Target, an ATP-binding protein from Chloroflexota (possibly one domain of it): MYITQTRVFPGRFDSLAAISEFVARAAEAAGLDACAVYGVRMAVDEACSNIIEHAYGGEGRGDIECTCVIAGDGLTVTLRDHGRPFDPASVPEPDLYTCLENRKVGGLGVYFIRQLMDEVHFEFTSDSGNVLTMVRHREGPS

Starting minibinder, 64 residues: NKEERNELKAKHLFKMFLRLMRDKKKVTREDFEEFLKFVRETFPDFDERIFELFEEEFERYLKR

Folding the sequences together gives this model.
Amino acid sequence: MYITQTRVFPGRFDSLAAISEFVARAAEAAGLDACAVYGVRMAVDEACSNIIEHAYGGEGRGDIECTCVIAGDGLTVTLRDHGRPFDPASVPEPDLYTCLENRKVGGLGVYFIRQLMDEVHFEFTSDSGNVLTMVRHREGPS
Amino acid sequence: NKEERNELKAKHLFKMFLRLMRDKKKVTREDFEEFLKFVRETFPDFDERIFELFEEEFERYLKR
């Protein structure tokens, strides 16, 4: 059984508290423990800050659509924006030090998001805009 | 070099910390200790120097 919840927020820094609350509730409903809920909040906060600062280039330039899929095995958070395309090729996982040296503004943010979430996927299409999908699995069995 | 990379990680962690605390009128040491505990548990492979630099960032914040 999946529960899907979607809300749209203004691309402004004062939206981050509401977004954080929305994803925290979804994470709790997905059965994530407090540590995992905290991690999801951090990753989403960082991702939304990247959208505002880099995809939109400032506050009030567009919206952030946040979708939470609550499933038995965890939480999937998807963030969609219509800002400038994000280049997923610039964020390979294999070499942290190369990634830090070659990163544009916000590169450490993506590094931290990848460390906080079990799966991280970046996509861009002309129809859907930028789509960031983050998965945090419920902690393992007993 | 390694020290510069550790400094960047520590400064970024502190930026994330302050953003997470944005609605607090005053950020307390308890807030910092909770966040630090989380970061240590989440990033057990981080060079200990990163955590030292992170704490130094907080101490500088308290002084301003």

The site lay on the target's helices. It included a largely hydrophobic surface formed by Tyr38, Met42, Leu108, Tyr111, Phe112 and Leu116, the acidic pair Asp45 and Glu46, and a patch around Tyr97 and Leu100. The binder met it with two helices and residues from its loops.

All structures and effects on binding here were computed, not measured. Each design was compared with the parent, the best design up to that point, and substitutions always refer to the binder.

With p.Lys9Arg/p.Met16Ala, predicted binding came out far weaker than for the starting design. In the first helix, Lys9 had only grazed the target, while Met16 had rested against target Met42 and Phe112. The variant could not be placed reliably. Alanine probably left a hydrophobic gap, but neither substitution was tested alone.

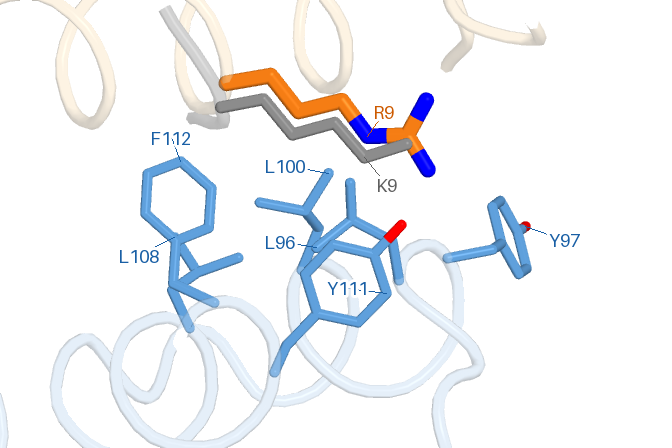
The p.Lys9Arg site near target Leu108, Tyr111 and Phe112, with the old side chain gray, the new one orange and target residues blue. The close-ups each come from a single predicted structure, whose polar contacts are dashed; the discussion ignores those that don't recur across predictions.

The p.Phe38Met design was predicted to bind about as well as the parent. In the second helix, Phe38 had reached target Cys35, Tyr38, Gly39, Met42 and Leu116. Methionine kept only Cys35 and Tyr38, though binder Leu8 and Leu20 gained contacts. A flexible nonpolar chain seemed an adequate stand-in for the ring, but the parent was kept.

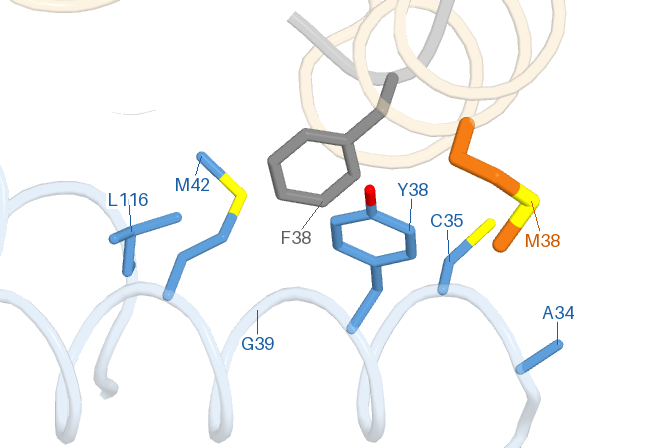
The p.Phe38Met site with target Cys35, Tyr38, Met42 and Leu116.

Modelled binding stayed put with p.Glu41Ser. Both side chains merely brushed target Cys35 from the second helix, so there was probably little to lose. The substitution was not retained.

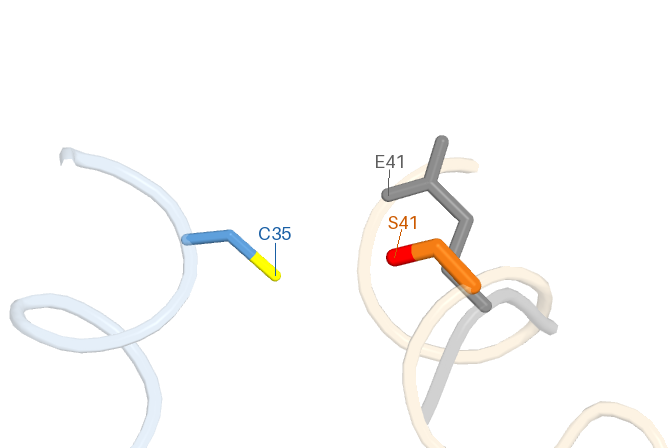
The p.Glu41Ser site beside target Cys35.

For p.Arg19Ile/p.Phe43Val, predicted binding fell sharply. Arg19, in the first helix, had formed salt bridges with target Asp45 and Glu46, and the loop residue Phe43 had lain against target Phe112, Gln115 and Leu116. No dependable complex emerged, and either the lost charge or the lost ring could have been responsible.

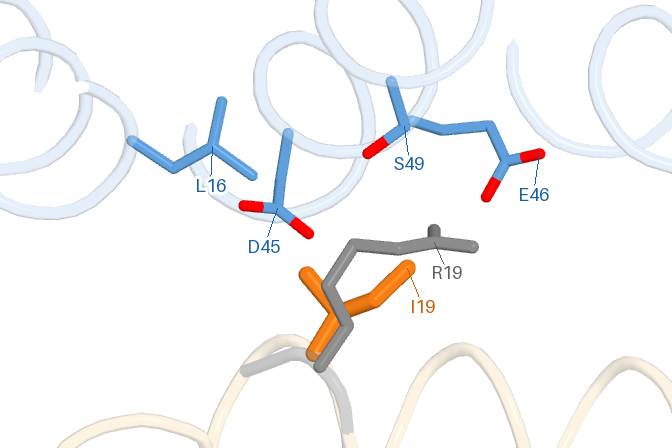
The p.Arg19Ile site, overlaid on the earlier pose, with target Asp45 and Glu46.

With p.Phe46Tyr, computed binding came out weaker, and the binder's position became uncertain. This loop phenylalanine had sat against target Tyr111 and Phe112. Tyrosine adds only a hydroxyl, which may have been hard to accommodate or to hydrogen-bond among those rings.

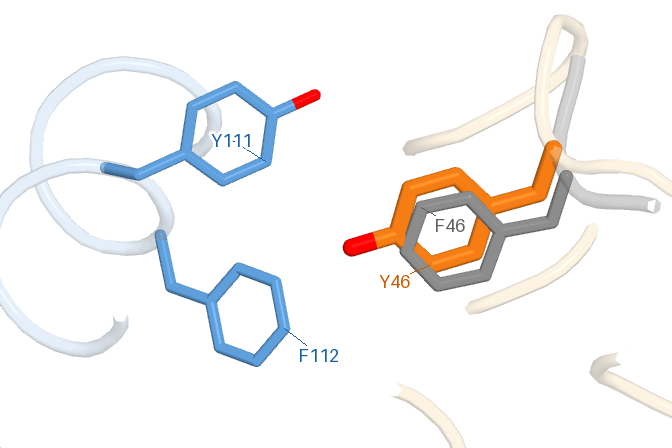
The p.Phe46Tyr site with target Tyr111 and Phe112.

Set against the parent, p.Phe35Gln was predicted to bind more tightly. Phe35, in the second helix, had touched target Tyr38 and Met42. Glutamine gave up Met42 but stayed against Tyr38 and hydrogen-bonded to it. Binder Lys9 also gained a hydrogen bond to target Tyr111, while binder Arg22 lost one to the backbone of target Leu16. The benefit may therefore have been partly indirect. This design became the parent.

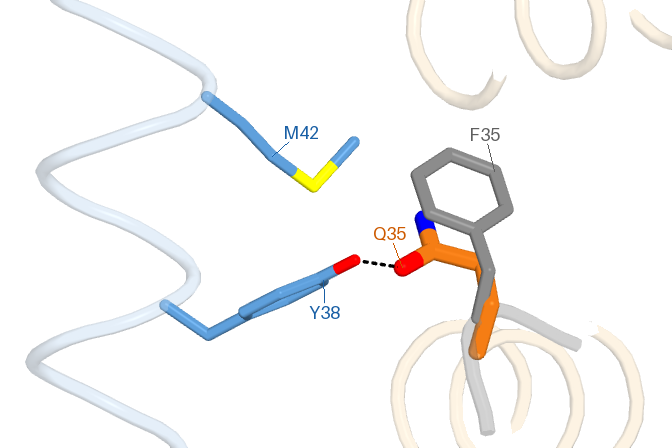
The p.Phe35Gln site with target Tyr38 and Met42.

Predicted binding dropped steeply with p.Arg19Phe/p.Gln35Asn, leaving no trustworthy pose. Arg19 had by now added a hydrogen bond to target Ser49 to its salt bridges, and phenylalanine could supply neither kind of interaction. The shorter asparagine might also have fallen short of target Tyr38.

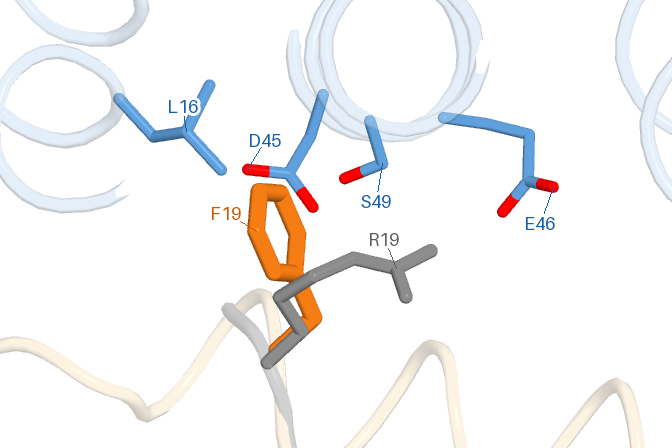
The p.Arg19Phe site, overlaid on the earlier pose, with target Asp45, Glu46 and Ser49.

For p.His12Ser, modelled binding went down a long way. From the first helix, His12 had hydrogen-bonded to target Glu46 while its ring lay against target Leu108 and Phe112. The variant's placement was unreliable. Serine is polar too, but was presumably too small to do both jobs.

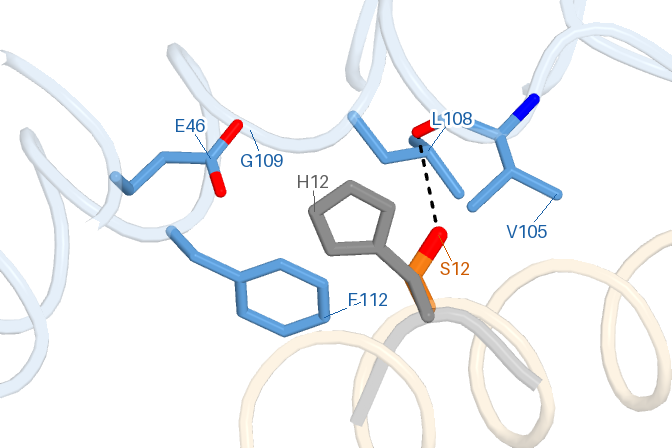
The p.His12Ser site with target Glu46, Leu108 and Phe112.

With p.Phe38Asp, predicted binding came out far weaker, with no settled pose. In this parent, Phe38 had leaned on target Cys35 and Tyr38. Since methionine had been tolerated, the likely trouble was a short, charged side chain, costly to strip of water, against a largely nonpolar surface.

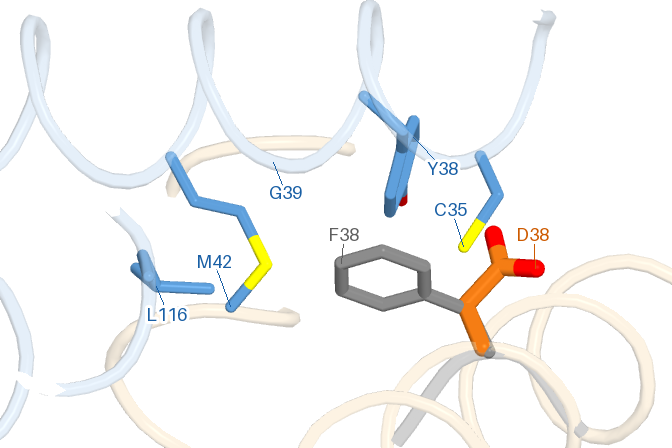
The p.Phe38Asp site, overlaid on the earlier pose, with target Cys35, Tyr38 and Met42.

The p.Arg19Leu design was expected to bind far more weakly than the parent and could not be positioned with confidence. Here position 19 changed alone. Leucine suits a helix, but cannot pair with target Asp45 and Glu46 or hydrogen-bond to Ser49. Losing those interactions may also have been enough to explain the earlier isoleucine and phenylalanine results.

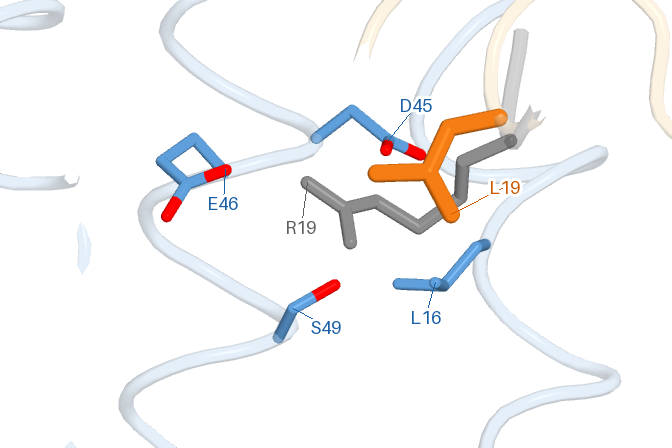
The p.Arg19Leu site, overlaid on the earlier pose, with target Asp45, Glu46 and Ser49.

Computed binding fell heavily with p.Phe43Gln, and no convincing complex was found. The ring had covered target Phe112, Gln115 and Leu116. Glutamine, like the valine tried earlier, lacks that broad nonpolar face, which suggested that the loop needed it to sit on the target.

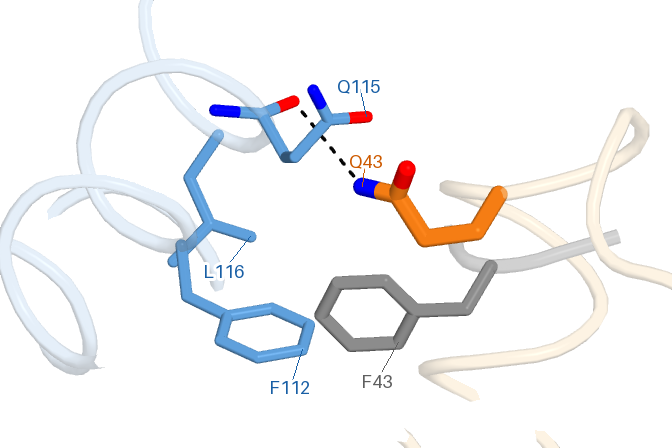
The p.Phe43Gln site with target Phe112, Gln115 and Leu116.

For p.Leu20Phe, predicted binding held steady. Leu20, in the first helix, had contacted target Tyr38, Met42 and Asp45. Phenylalanine exchanged Met42 for target Arg41, and binder Met16 reached target Glu46. The ring apparently fitted without adding much, and leucine stayed.

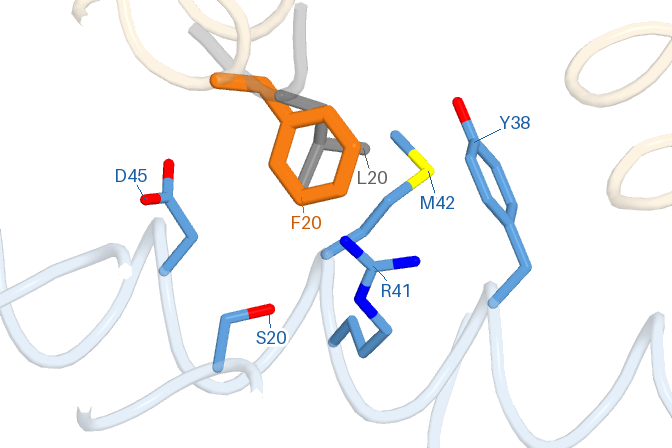
The p.Leu20Phe site with target Tyr38, Arg41, Met42 and Asp45.

With p.Leu20Trp/p.Phe46Val, modelled binding came out far weaker, and the pose was in doubt. Tryptophan may have crowded the space by target Tyr38 and Met42 that had accepted phenylalanine. Valine, meanwhile, removed the ring facing target Tyr111 and Phe112. Their separate effects were unknown.

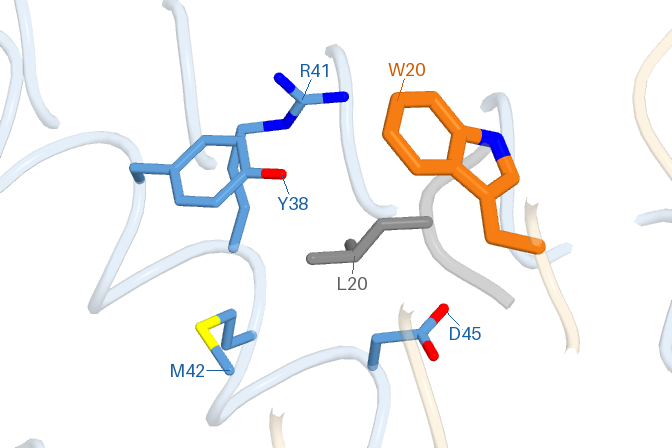
The p.Leu20Trp site, overlaid on the earlier pose, with target Tyr38, Arg41, Met42 and Asp45.

Compared with the parent, p.Arg5Ile was predicted to bind far more tightly. Early in the first helix, Arg5 had touched target Tyr97, and isoleucine reached both Tyr97 and Leu100. A compact hydrocarbon plausibly suited that patch better than a long, charged chain. Contacts also shifted elsewhere: binder Met16, Arg22 and Val39 gained target Glu46, Ala17 and Tyr38, respectively, while binder Gln35 lost its hold on Tyr38 and binder Phe38 left target Cys35. This design became the parent.

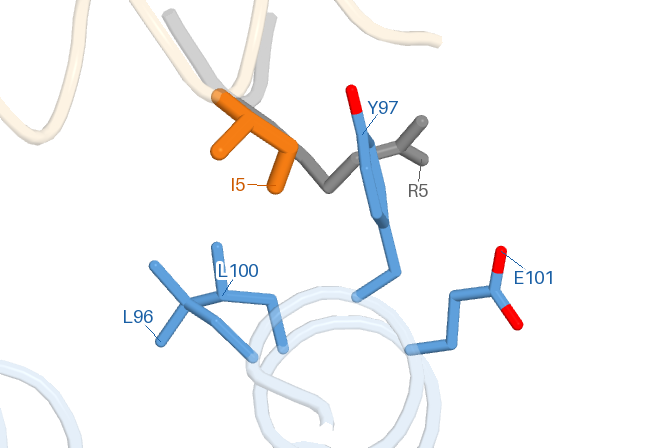
The p.Arg5Ile site with target Leu96, Tyr97 and Leu100.

Predicted binding went up with p.Phe38Met/p.Glu41Lys. Phe38 had been lying against target Ala34 and Tyr38, and methionine kept both and added Cys35. Lys41, like the glutamate, only skimmed Cys35. Methionine alone had made no clear difference in an earlier parent, and lysine was never tried alone, so neither could take the credit. Both were carried forward.

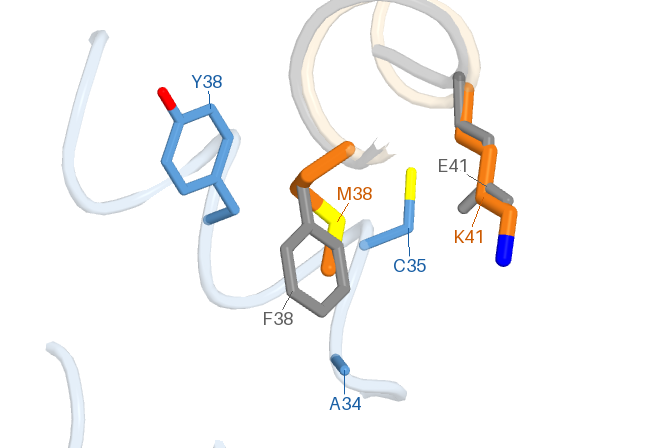
The p.Phe38Met/p.Glu41Lys sites with target Ala34, Cys35 and Tyr38.

For p.Ile5Trp/p.Arg19Lys, computed binding was essentially unchanged. Tryptophan traded target Tyr97 for Leu96, Leu100, Leu108 and Tyr111. Lysine kept the salt bridge to target Glu46 and the hydrogen bond to Ser49 but lost Asp45, and binder Arg22 came close to the like-charged target Arg41. Gains may have offset losses, and the tolerance of lysine was consistent with a need for positive charge at 19. The parent stood.

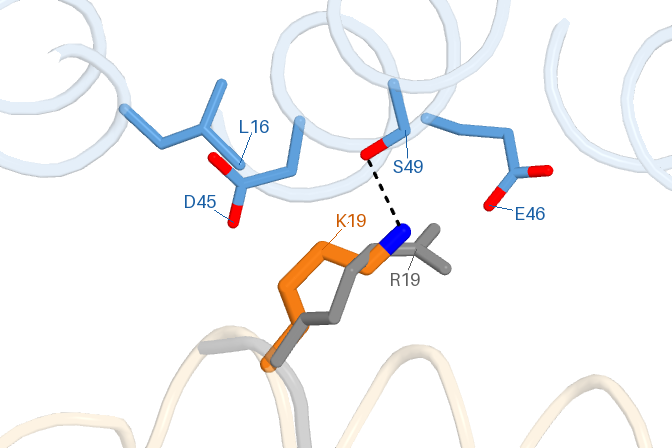
The p.Arg19Lys site with target Asp45, Glu46 and Ser49.

With p.His12Tyr/p.Gln35Glu, predicted binding came out about equal to the parent's. Tyrosine preserved histidine's hydrogen bond to target Glu46 and its contacts with Leu108 and Phe112, and added a hydrogen bond to the backbone of target Gly109. Glu35 hydrogen-bonded to target Tyr38, which Gln35 had been only grazing. The contacts did not explain the lack of gain, and neither substitution was kept.

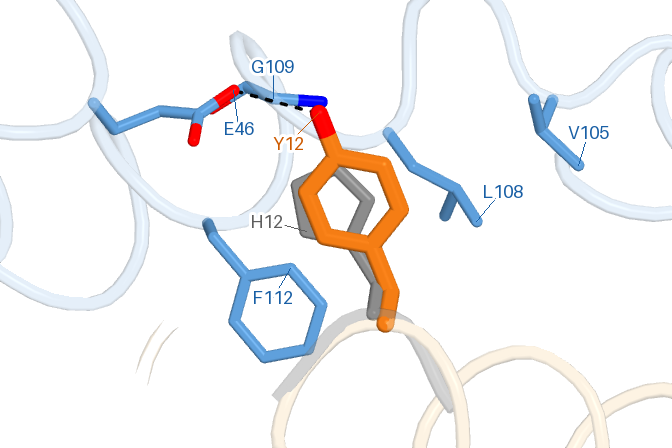
The p.His12Tyr site with target Glu46, Leu108, Gly109 and Phe112.

The p.Arg22Leu/p.Lys41Ile design was predicted to bind far more weakly than the parent. From its loop, Arg22 had rested on target Leu16 and Ala17 and formed a salt bridge with Asp45, whereas leucine only brushed target Phe13. Ile41 settled against target Cys35, and binder Arg19 gained target Leu16 but lost its hydrogen bond to Ser49. The missing salt bridge was the likeliest cause, though the substitutions were not separated.

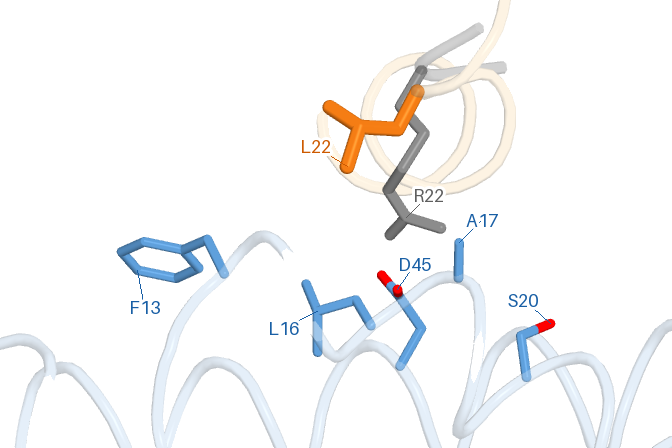
The p.Arg22Leu site with target Phe13, Leu16, Ala17 and Asp45.

The best design overall carried p.Arg5Ile/p.Phe35Gln/p.Phe38Met/p.Glu41Lys. It had a confidently modelled interface and was predicted to bind far more tightly than the starting design.

Final sequence: NKEEINELKAKHLFKMFLRLMRDKKKVTREDFEEQLKMVRKTFPDFDERIFELFEEEFERYLKR

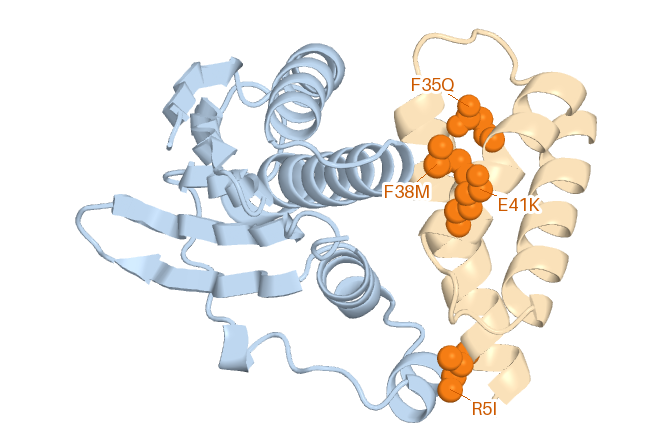
The final complex, with the target pale blue, the binder pale orange and side chains that differ from the start as orange spheres.

For this target, the predictions favored positive charge facing the acidic pair and nonpolar side chains across the neighboring surface. Binder position 19 called for arginine, or perhaps lysine, at target Asp45 and Glu46, with binder Arg22 probably supporting it. Position 12 suited a ring able to hydrogen-bond to target Glu46 while covering Leu108 and Phe112. Phenylalanine was favored at binder positions 43 and 46, around target Phe112, and Met16 probably helped fill the same surface.

Elsewhere on the binder, the predictions favored isoleucine over arginine at 5, near target Tyr97, and accepted leucine or phenylalanine at 20 and methionine or phenylalanine at 38. Glutamine did better than phenylalanine at 35, although its hydrogen bond did not persist, and position 41 made little direct contact. The changes to avoid were a hydrophobic residue at 19, serine at 12, aspartate at 38, glutamine at 43 and even an added hydroxyl at 46.